Substitutions in a nanobody against myohemerythrin

Target, myohemerythrin from Riftia pachyptila: MSFEVPSPYVWDDSFRVAYDNLDSEHQALFKCIAKCAENRADAAALADLVKVTVDHFADEERMMAKTNFSGLPEHNKIHSEFVAKIKSLSAPLDDATVAFAKQWLVNHIKGIDFKYKGNL

Starting nanobody, numbered sequentially rather than by an antibody scheme: EVQLVESGGGLVQAGGSLRLFCAASGFSIRDYYMAWLRQAPGKRREWVALITDDGLAVYAKSVKDRFTISRDNAKNTVSLQMNSLKPEDTAIYFCAKVERDDFGLRISWGQGTQVTVSS

Modelled complex:
């Protein structure tokens, strides 16, 4: 169920989905979350996380729609819930929120995004 | 020189509304995240709302669904619509330019405008 969160919090090849744009966007998300974790009071880092997340989900869903990937409705629901959650956050971030964000991205890539490997 | 001039503050009864305005000069806001911060007596300055260069807004939990930040790049202004005001919203409100570099962020803010919400 829960996948191991890397320490330090950096993307590695175990997260690869093998679409260059999506892998780059996942790397950017790791960086955004790490920045928020290191700079808890930085509202701009939080805004960056929201912006990069929204753009990434839009790009990912576009690819799913183009190929009629059957998992698109489920991805959209999961994506919408996470966006709503991170838009509700405020700086400074507490430990529980940082832990949640770190774990969420790892689980989402390996538990959900891996389902589209080879199918987009 | 970068200048941020806030206006629109005043005394208002709880449940009322105010709209704050920020006029920026010396730079174009179109290239920057812009924000509102506030400082209540005896408290630290805190983020209220932030708007990215492309219009995505992020709010503090305490003001979400009551306050709306907006930007007008053509007029070089930022505004904050404040609805359903509460006594705990009493503070000096500061407009801020947000810059990011390799080591963090740099925030430039104006002199502020006082908002007082009476019970």
């Amino acid at each position: 169920m829960s996948f191991e969160v890397p320490s330090p919090y950096v993307w590695d090849d175990s997260f690869r989905v093998a679409y260059d744009n999506l892998d780059s966007e996942h790397q950017a998300l790791f960086k955004c979350i790490a920045k928020c974790a290191e700079n808890r009071a930085d509202a701009a880092a939080l805004a960056d996380l929201v912006k990069v997340t929204v753009d990434h989900f839009a790009d990912e869903e576009r690819m799913m729609a183009k190929t009629n990937f059957s998992g698109l409705p489920e991805h959209n629901k999961i994506h919408s819930e996470f966006v709503a959650k991170i838009k509700s956050l405020s700086a400074p971030l507490d430990d529980a929120t940082v832990a949640f964000a770190k774990q969420w991205l790892v689980n989402h890539i390996k538990g959900i995004d891996f389902k589209y490997k080879g199918n987009l | 020189e970068v200048q941020l001039v806030e206006s629109g503050g005043g005394l208002v009864q709880a449940g009322g509304s105010l709209r704050l305005f920020c006029a920026a000069s010396g730079f174009s806001i179109r290239d920057y995240y812009m924000a509102w911060l506030r400082q209540a007596p005896g408290k630290r300055r805190e983020w209220v709302a932030l708007i990215t260069d492309d219009g995505l807004a992020v709010y503090a939990k305490s003001v979400k669904d009551r306050f709306t930040i907006s930007r007008d790049n053509a007029k070089n202004t930022v505004s904050l619509q404040m609805n359903s005001l509460k006594p705990e919203d009493t503070a000096i409100y500061f407009c801020a330019k947000v810059e990011r570099d390799d080591f963090g962020l740099r925030i430039s803010w104006g002199q502020g405008t006082q908002v007082t919400v009476s019970s």

All structures and binding effects described here are inferred by computation, not measured.

What does D54Y/L56M/R100Y, in CDR2 and CDR3, do to the starting nanobody?

Result. Predicted affinity falls sharply. In the starting design, binder D54 and R100 form salt bridges with target K51 and D48 respectively, while binder L56 rests against target V50 and K87. The variant gives up both charges and reshapes the hydrophobic contact, but it cannot be placed reliably on the target, and no single substitution can be blamed. The starting design remains the parent sequence, the best so far and the basis of the next variant.

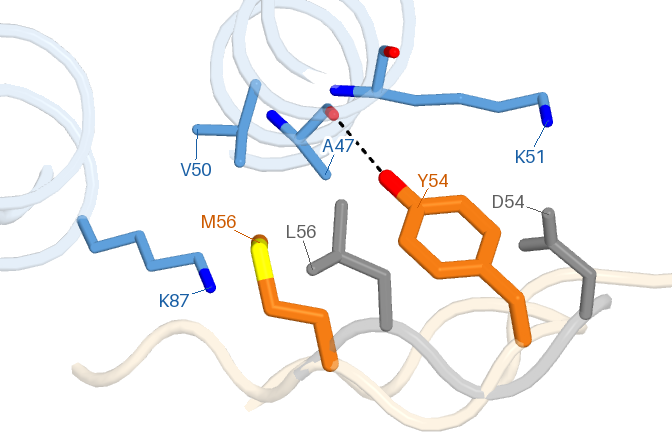
Binder L56M and D54Y, with old side chains in gray, new ones in orange, and target A47, V50, K51 and K87 in blue. Only one of the repeated predictions is pictured each time, with dashes for its possible hydrogen bonds; the discussion ignores those that don't recur across predictions.

How does L56D/Y59L, in CDR2, compare?

Result. It underperforms badly in silico and is dropped. Binder L56 lies against target V50 and K87 in the parent sequence, whereas binder Y59 only grazes target S90. A carboxylate beside the nonpolar valine is plausibly costly, though the variant yields no dependable binding geometry to confirm this.

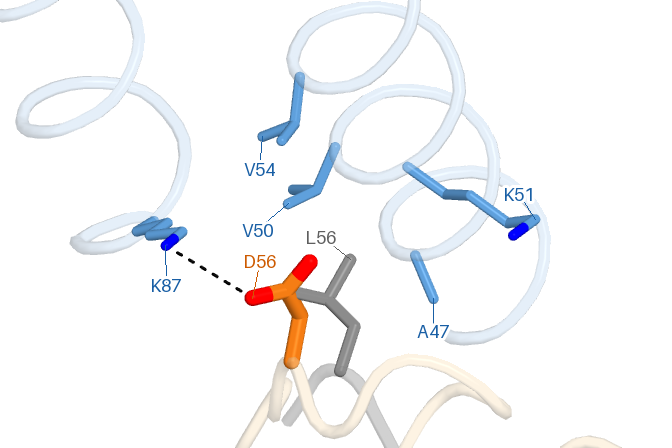
Binder L56D with target A47, V50, K51, V54 and K87.

What follows from T52F/R100K, in CDR2 and CDR3?

Result. The pair is predicted to weaken binding greatly, so the parent sequence stays. Binder T52 just reaches target A47, and binder R100 pairs with target D48 while lying near the like-charged target K35. Lysine keeps the positive charge, so the cause may be its different shape or the bulk of phenylalanine. The modelled complex is too uncertain to decide.

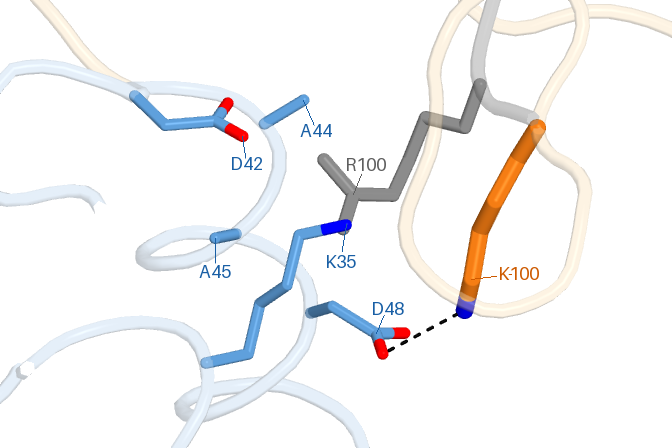
Binder R100K with target K35, D42, A44, A45 and D48.

How does D54S/L56I/L105S, in the same two loops, fare?

Result. Predicted affinity rises, and this variant becomes the parent sequence. Binder I56 keeps the contact with target V50 and exchanges target K87 for K51 and V54, while binder T52 settles against target A47. Binder positions 53 and 54 both lose their salt bridges to target K51, and binder S105 only skims target D42 and A44, where leucine made fuller contact.

A better fit of the branched isoleucine against the helix may outweigh those losses, although its contribution is not isolated. The salt bridges to target K51 appear dispensable here.

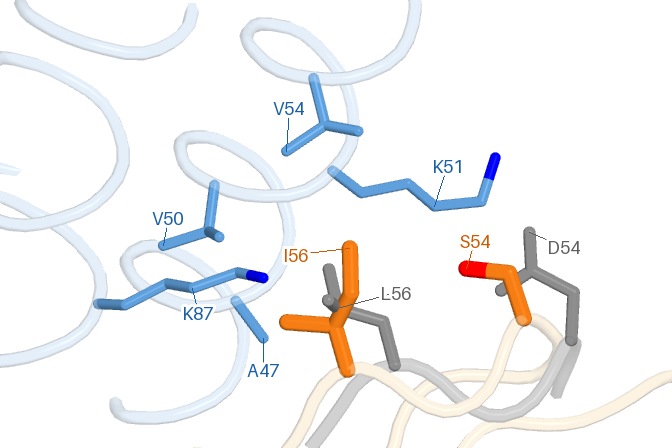
Binder L56I and D54S with target A47, V50, K51, V54 and K87.

What is the effect of F103Y in CDR3?

Result. Predicted affinity is essentially unchanged, and the substitution is not kept. Binder F103 has no persistent partner, and tyrosine only brushes target N39. Elsewhere, binder L50 meets target A47 and binder D53 recovers its salt bridge to target K51, without a net benefit.

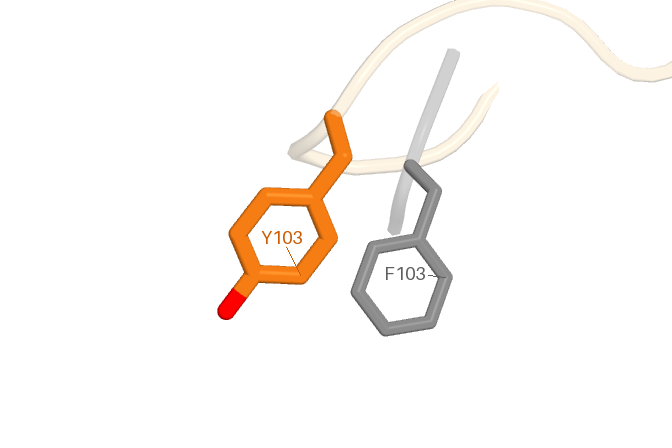
Binder F103Y, with no target residue near enough to draw.

Does S54T, in CDR2, make a difference?

Result. It is predicted to be harmless but no help, leaving the parent sequence as it is. Serine and threonine both make only glancing contact with target K51, so the added methyl group seems to have little to do. The salt bridge from binder D53 to that lysine returns, again with no evident reward.

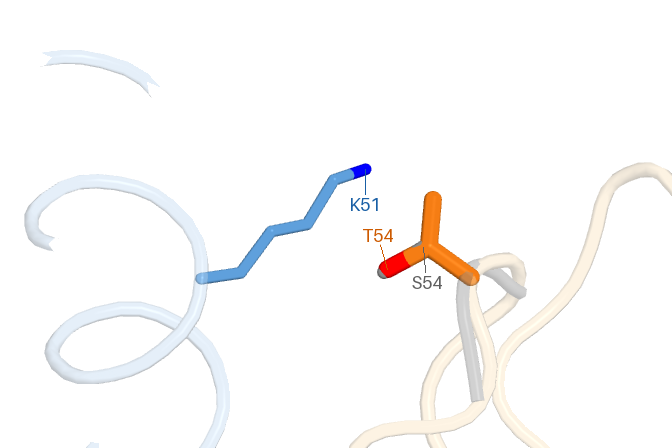
Binder S54T with target K51.

What happens with T52W/Y59F/R100D, across CDR2 and CDR3?

Result. The variant is far inferior by the score and is discarded. In the parent sequence, binder T52 sits against target A47, binder Y59 makes a backbone hydrogen bond with target S90, and binder R100 pairs with target D48. No trustworthy arrangement emerges for the variant. Aspartate would be expected to repel target D48, and tryptophan may crowd the helix. Both aromatic substitutions at binder position 52 accompany a change at 100, however, so their effects cannot be separated.

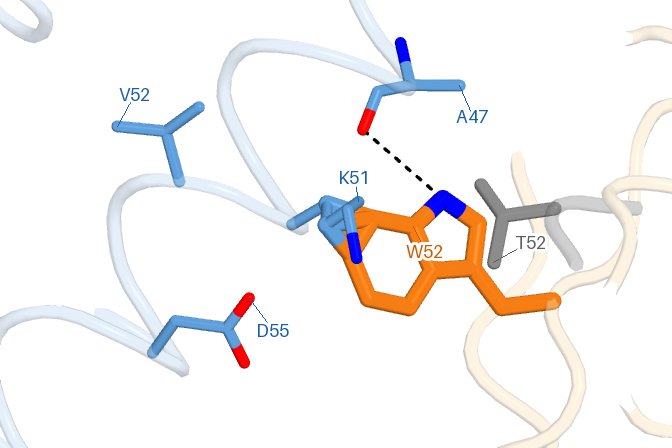
Binder T52W with target A47, K51, V52 and D55.

What does A57L do in CDR2?

Result. It is predicted to strengthen binding and is carried forward. Neither alanine nor leucine contacts the target consistently, but the surroundings change. Binder Y59 and framework K61 gain backbone-to-backbone hydrogen bonds with target A91, and binder D102 gains a backbone hydrogen bond with target K35. Contacts of binder T52 with target A47 and binder K64 with target S88 disappear. Leucine may act indirectly, positioning the neighboring backbone against the target loop around A91.

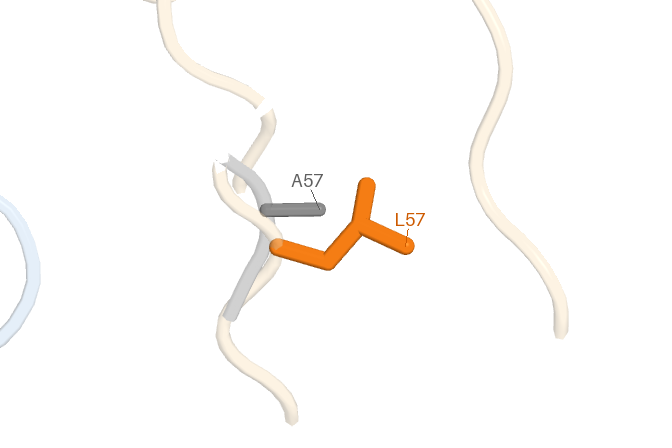
Binder A57L, with no target residue close enough to show.

How does the design respond to D101I in CDR3?

Result. The variant outperforms the parent sequence in silico and replaces it. Binder D101 has a faint contact with target K35, isoleucine has no stable partner, and the backbone hydrogen bond between binder D102 and that lysine is lost. These contacts do not explain the gain.

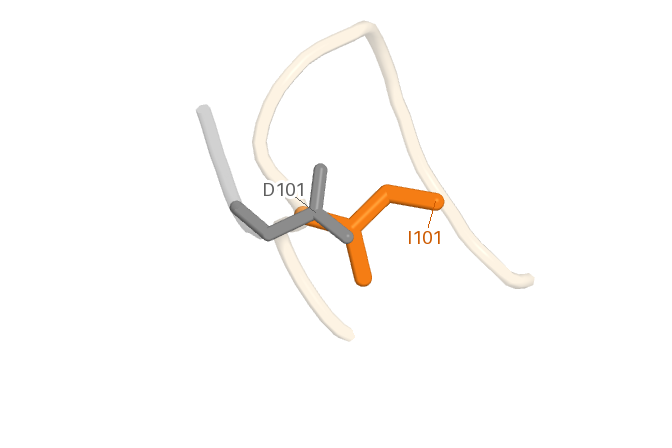
Binder D101I, with no target residue within drawing range.

What comes of S54T/G104H, in CDR2 and CDR3?

Result. Predicted affinity rises slightly, and both substitutions are kept. Neither old residue engages the target steadily. Now binder T54 lightly touches target K51, binder H104 grazes target K35, and binder F103 comes to lie against K35 as well. Since S54T alone is neutral in an earlier background, G104H is the likelier contributor, though it is not tested by itself.

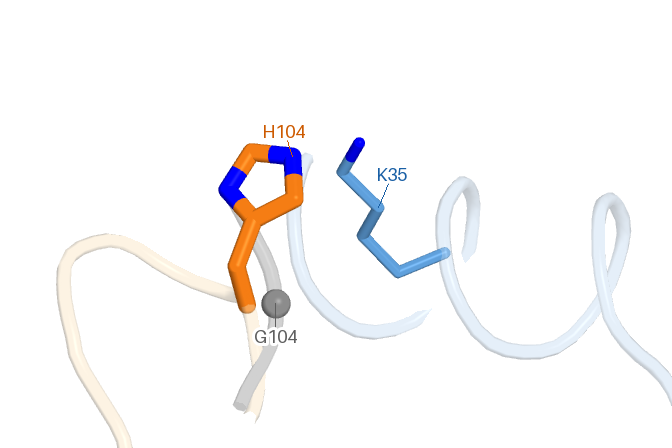
Binder G104H with target K35.

What is the consequence of Y33D in CDR1?

Result. It is predicted to be harmful and is not adopted. Binder Y33 hydrogen-bonds to target D48, and aspartate replaces that bond with a negative charge close to the target's carboxylate. It gains a salt bridge to target K51, but this apparently does not compensate. Among other shifts, binder R100 loses contact with target A44, and binder F103 trades its packing against target K35 for a backbone hydrogen bond.

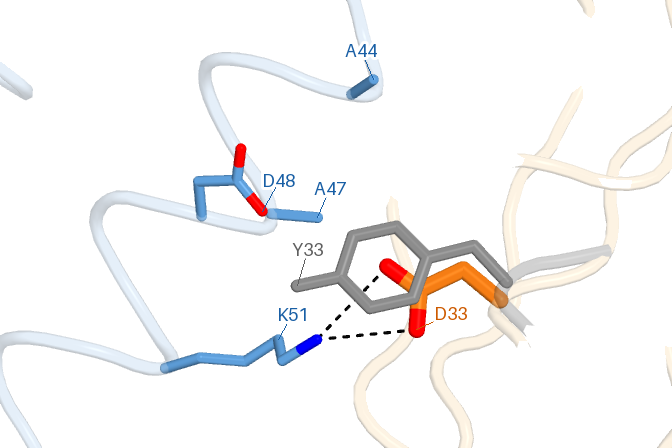
Binder Y33D with target A44, A47, D48 and K51.

Where does S28T/F103Y, in CDR1 and CDR3, leave the design?

Result. It is slightly superior by the score and becomes the parent sequence. Binder position 28 makes no lasting contact with either side chain. Binder F103 by now lies against target K31, C32 and K35, and tyrosine preserves those contacts while binder H104 gains a hydrogen bond to target K35. F103Y is neutral earlier, when the ring is scarcely engaged, so its effect may depend on the surrounding loop. An indirect contribution from S28T cannot be excluded.

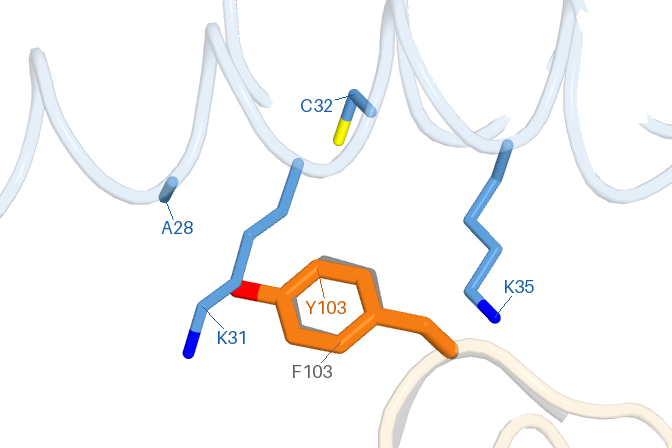
Binder F103Y with target A28, K31, C32 and K35.

What does R100M change in CDR3?

Result. Predicted affinity falls slightly, so arginine stays. Methionine preserves the contacts with target A44 and D48 but cannot form the salt bridge to D48. Binder T52 gains contact with target A47, and binder K61 with target A91 and P92. The small loss suggests that the charge is useful but not essential when a long side chain still fills the space.

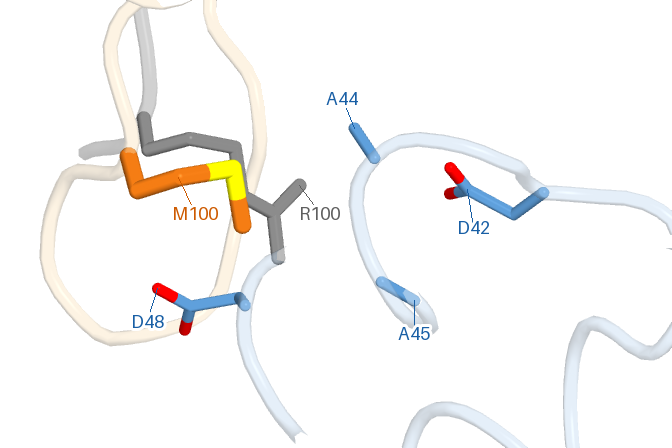
Binder R100M with target D42, A44, A45 and D48.

How does Y33I, in CDR1, perform?

Result. It is predicted to weaken binding severely and is rejected. Isoleucine cannot reproduce the hydrogen bond from binder Y33 to target D48, and the nanobody no longer has a well-defined position on the target. Because the substitution stands alone, it points to tyrosine's hydroxyl, its ring, or both as central to the modelled interface.

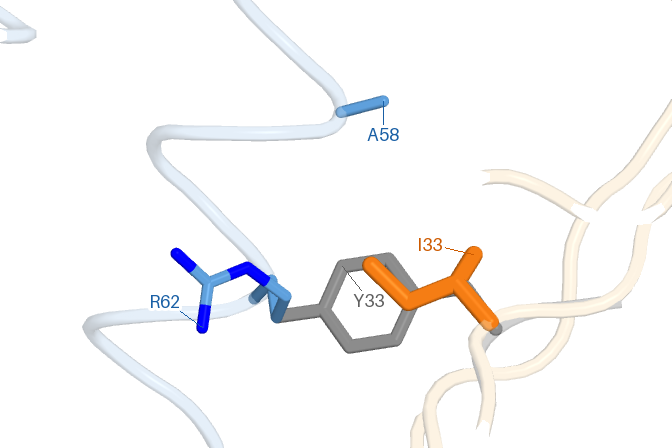
Binder Y33I, with the old binder laid onto the new pose and target A58 and R62 drawn.

What about Y33H/L50I, in CDR1 and CDR2?

Result. The variant underperforms by a wide margin in silico, and the parent sequence is retained. Binder H33 lacks tyrosine's hydrogen bond to target D48 and only brushes target K51. Binder I50 keeps leucine's contacts with target A43 and A44 and adds A47, while binder framework W47 loses contact with target D42. Histidine may be too short to reach the carboxylate, which would fit the other losses at position 33, although L50I may share the blame.

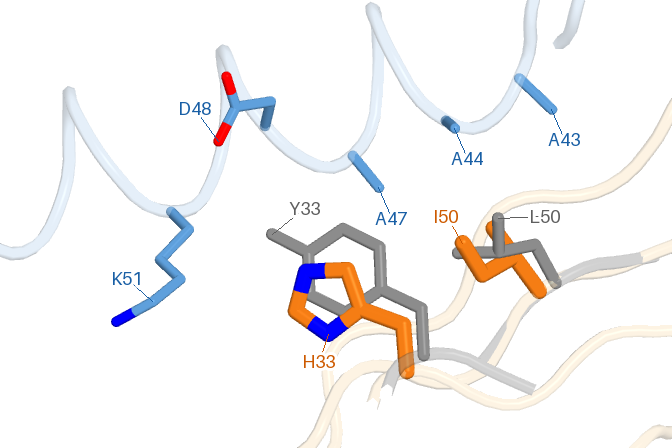
Binder L50I and Y33H with target A43, A44, A47, D48 and K51.

The best design overall carries S28T/D54T/L56I/A57L/D101I/F103Y/G104H/L105S. It far outperforms the starting nanobody in silico, and its interface is modelled with confidence.

Its sequence: EVQLVESGGGLVQAGGSLRLFCAASGFTIRDYYMAWLRQAPGKRREWVALITDTGILVYAKSVKDRFTISRDNAKNTVSLQMNSLKPEDTAIYFCAKVERIDYHSRISWGQGTQVTVSS

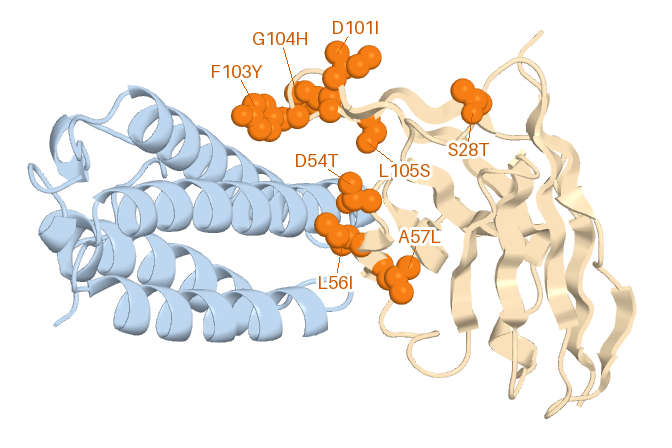
The whole final complex, with the target in pale blue, the binder in pale orange, and side chains that differ from the start as orange spheres.

The predictions favor a binder that meets target D48 with a hydrogen bond from Y33 and a salt bridge from R100. Every tested replacement of the tyrosine lowers predicted affinity, whereas methionine at 100 costs only a little. Around this polar center, they favor hydrophobic side chains against the target helix: binder W47, L50 and V58 over the stretch from target D42 to A47, and binder I56 against target V50 and K51.

At the edges, the favored design uses binder Y59, K61 and K64 to hydrogen-bond with the target backbone at S88, A91 and P92. It also sets an aromatic ring at binder position 103 against target K31, C32 and K35, with binder H104 bonded to K35. Binder L57 and I101 are preferred despite having no steady target contact.

The predictions argue against an acidic residue beside target D48, and show little reward for salt bridges to target K51. Aromatic side chains at binder position 52 and aspartate at 56 also look best avoided, though that evidence comes only from combined substitutions.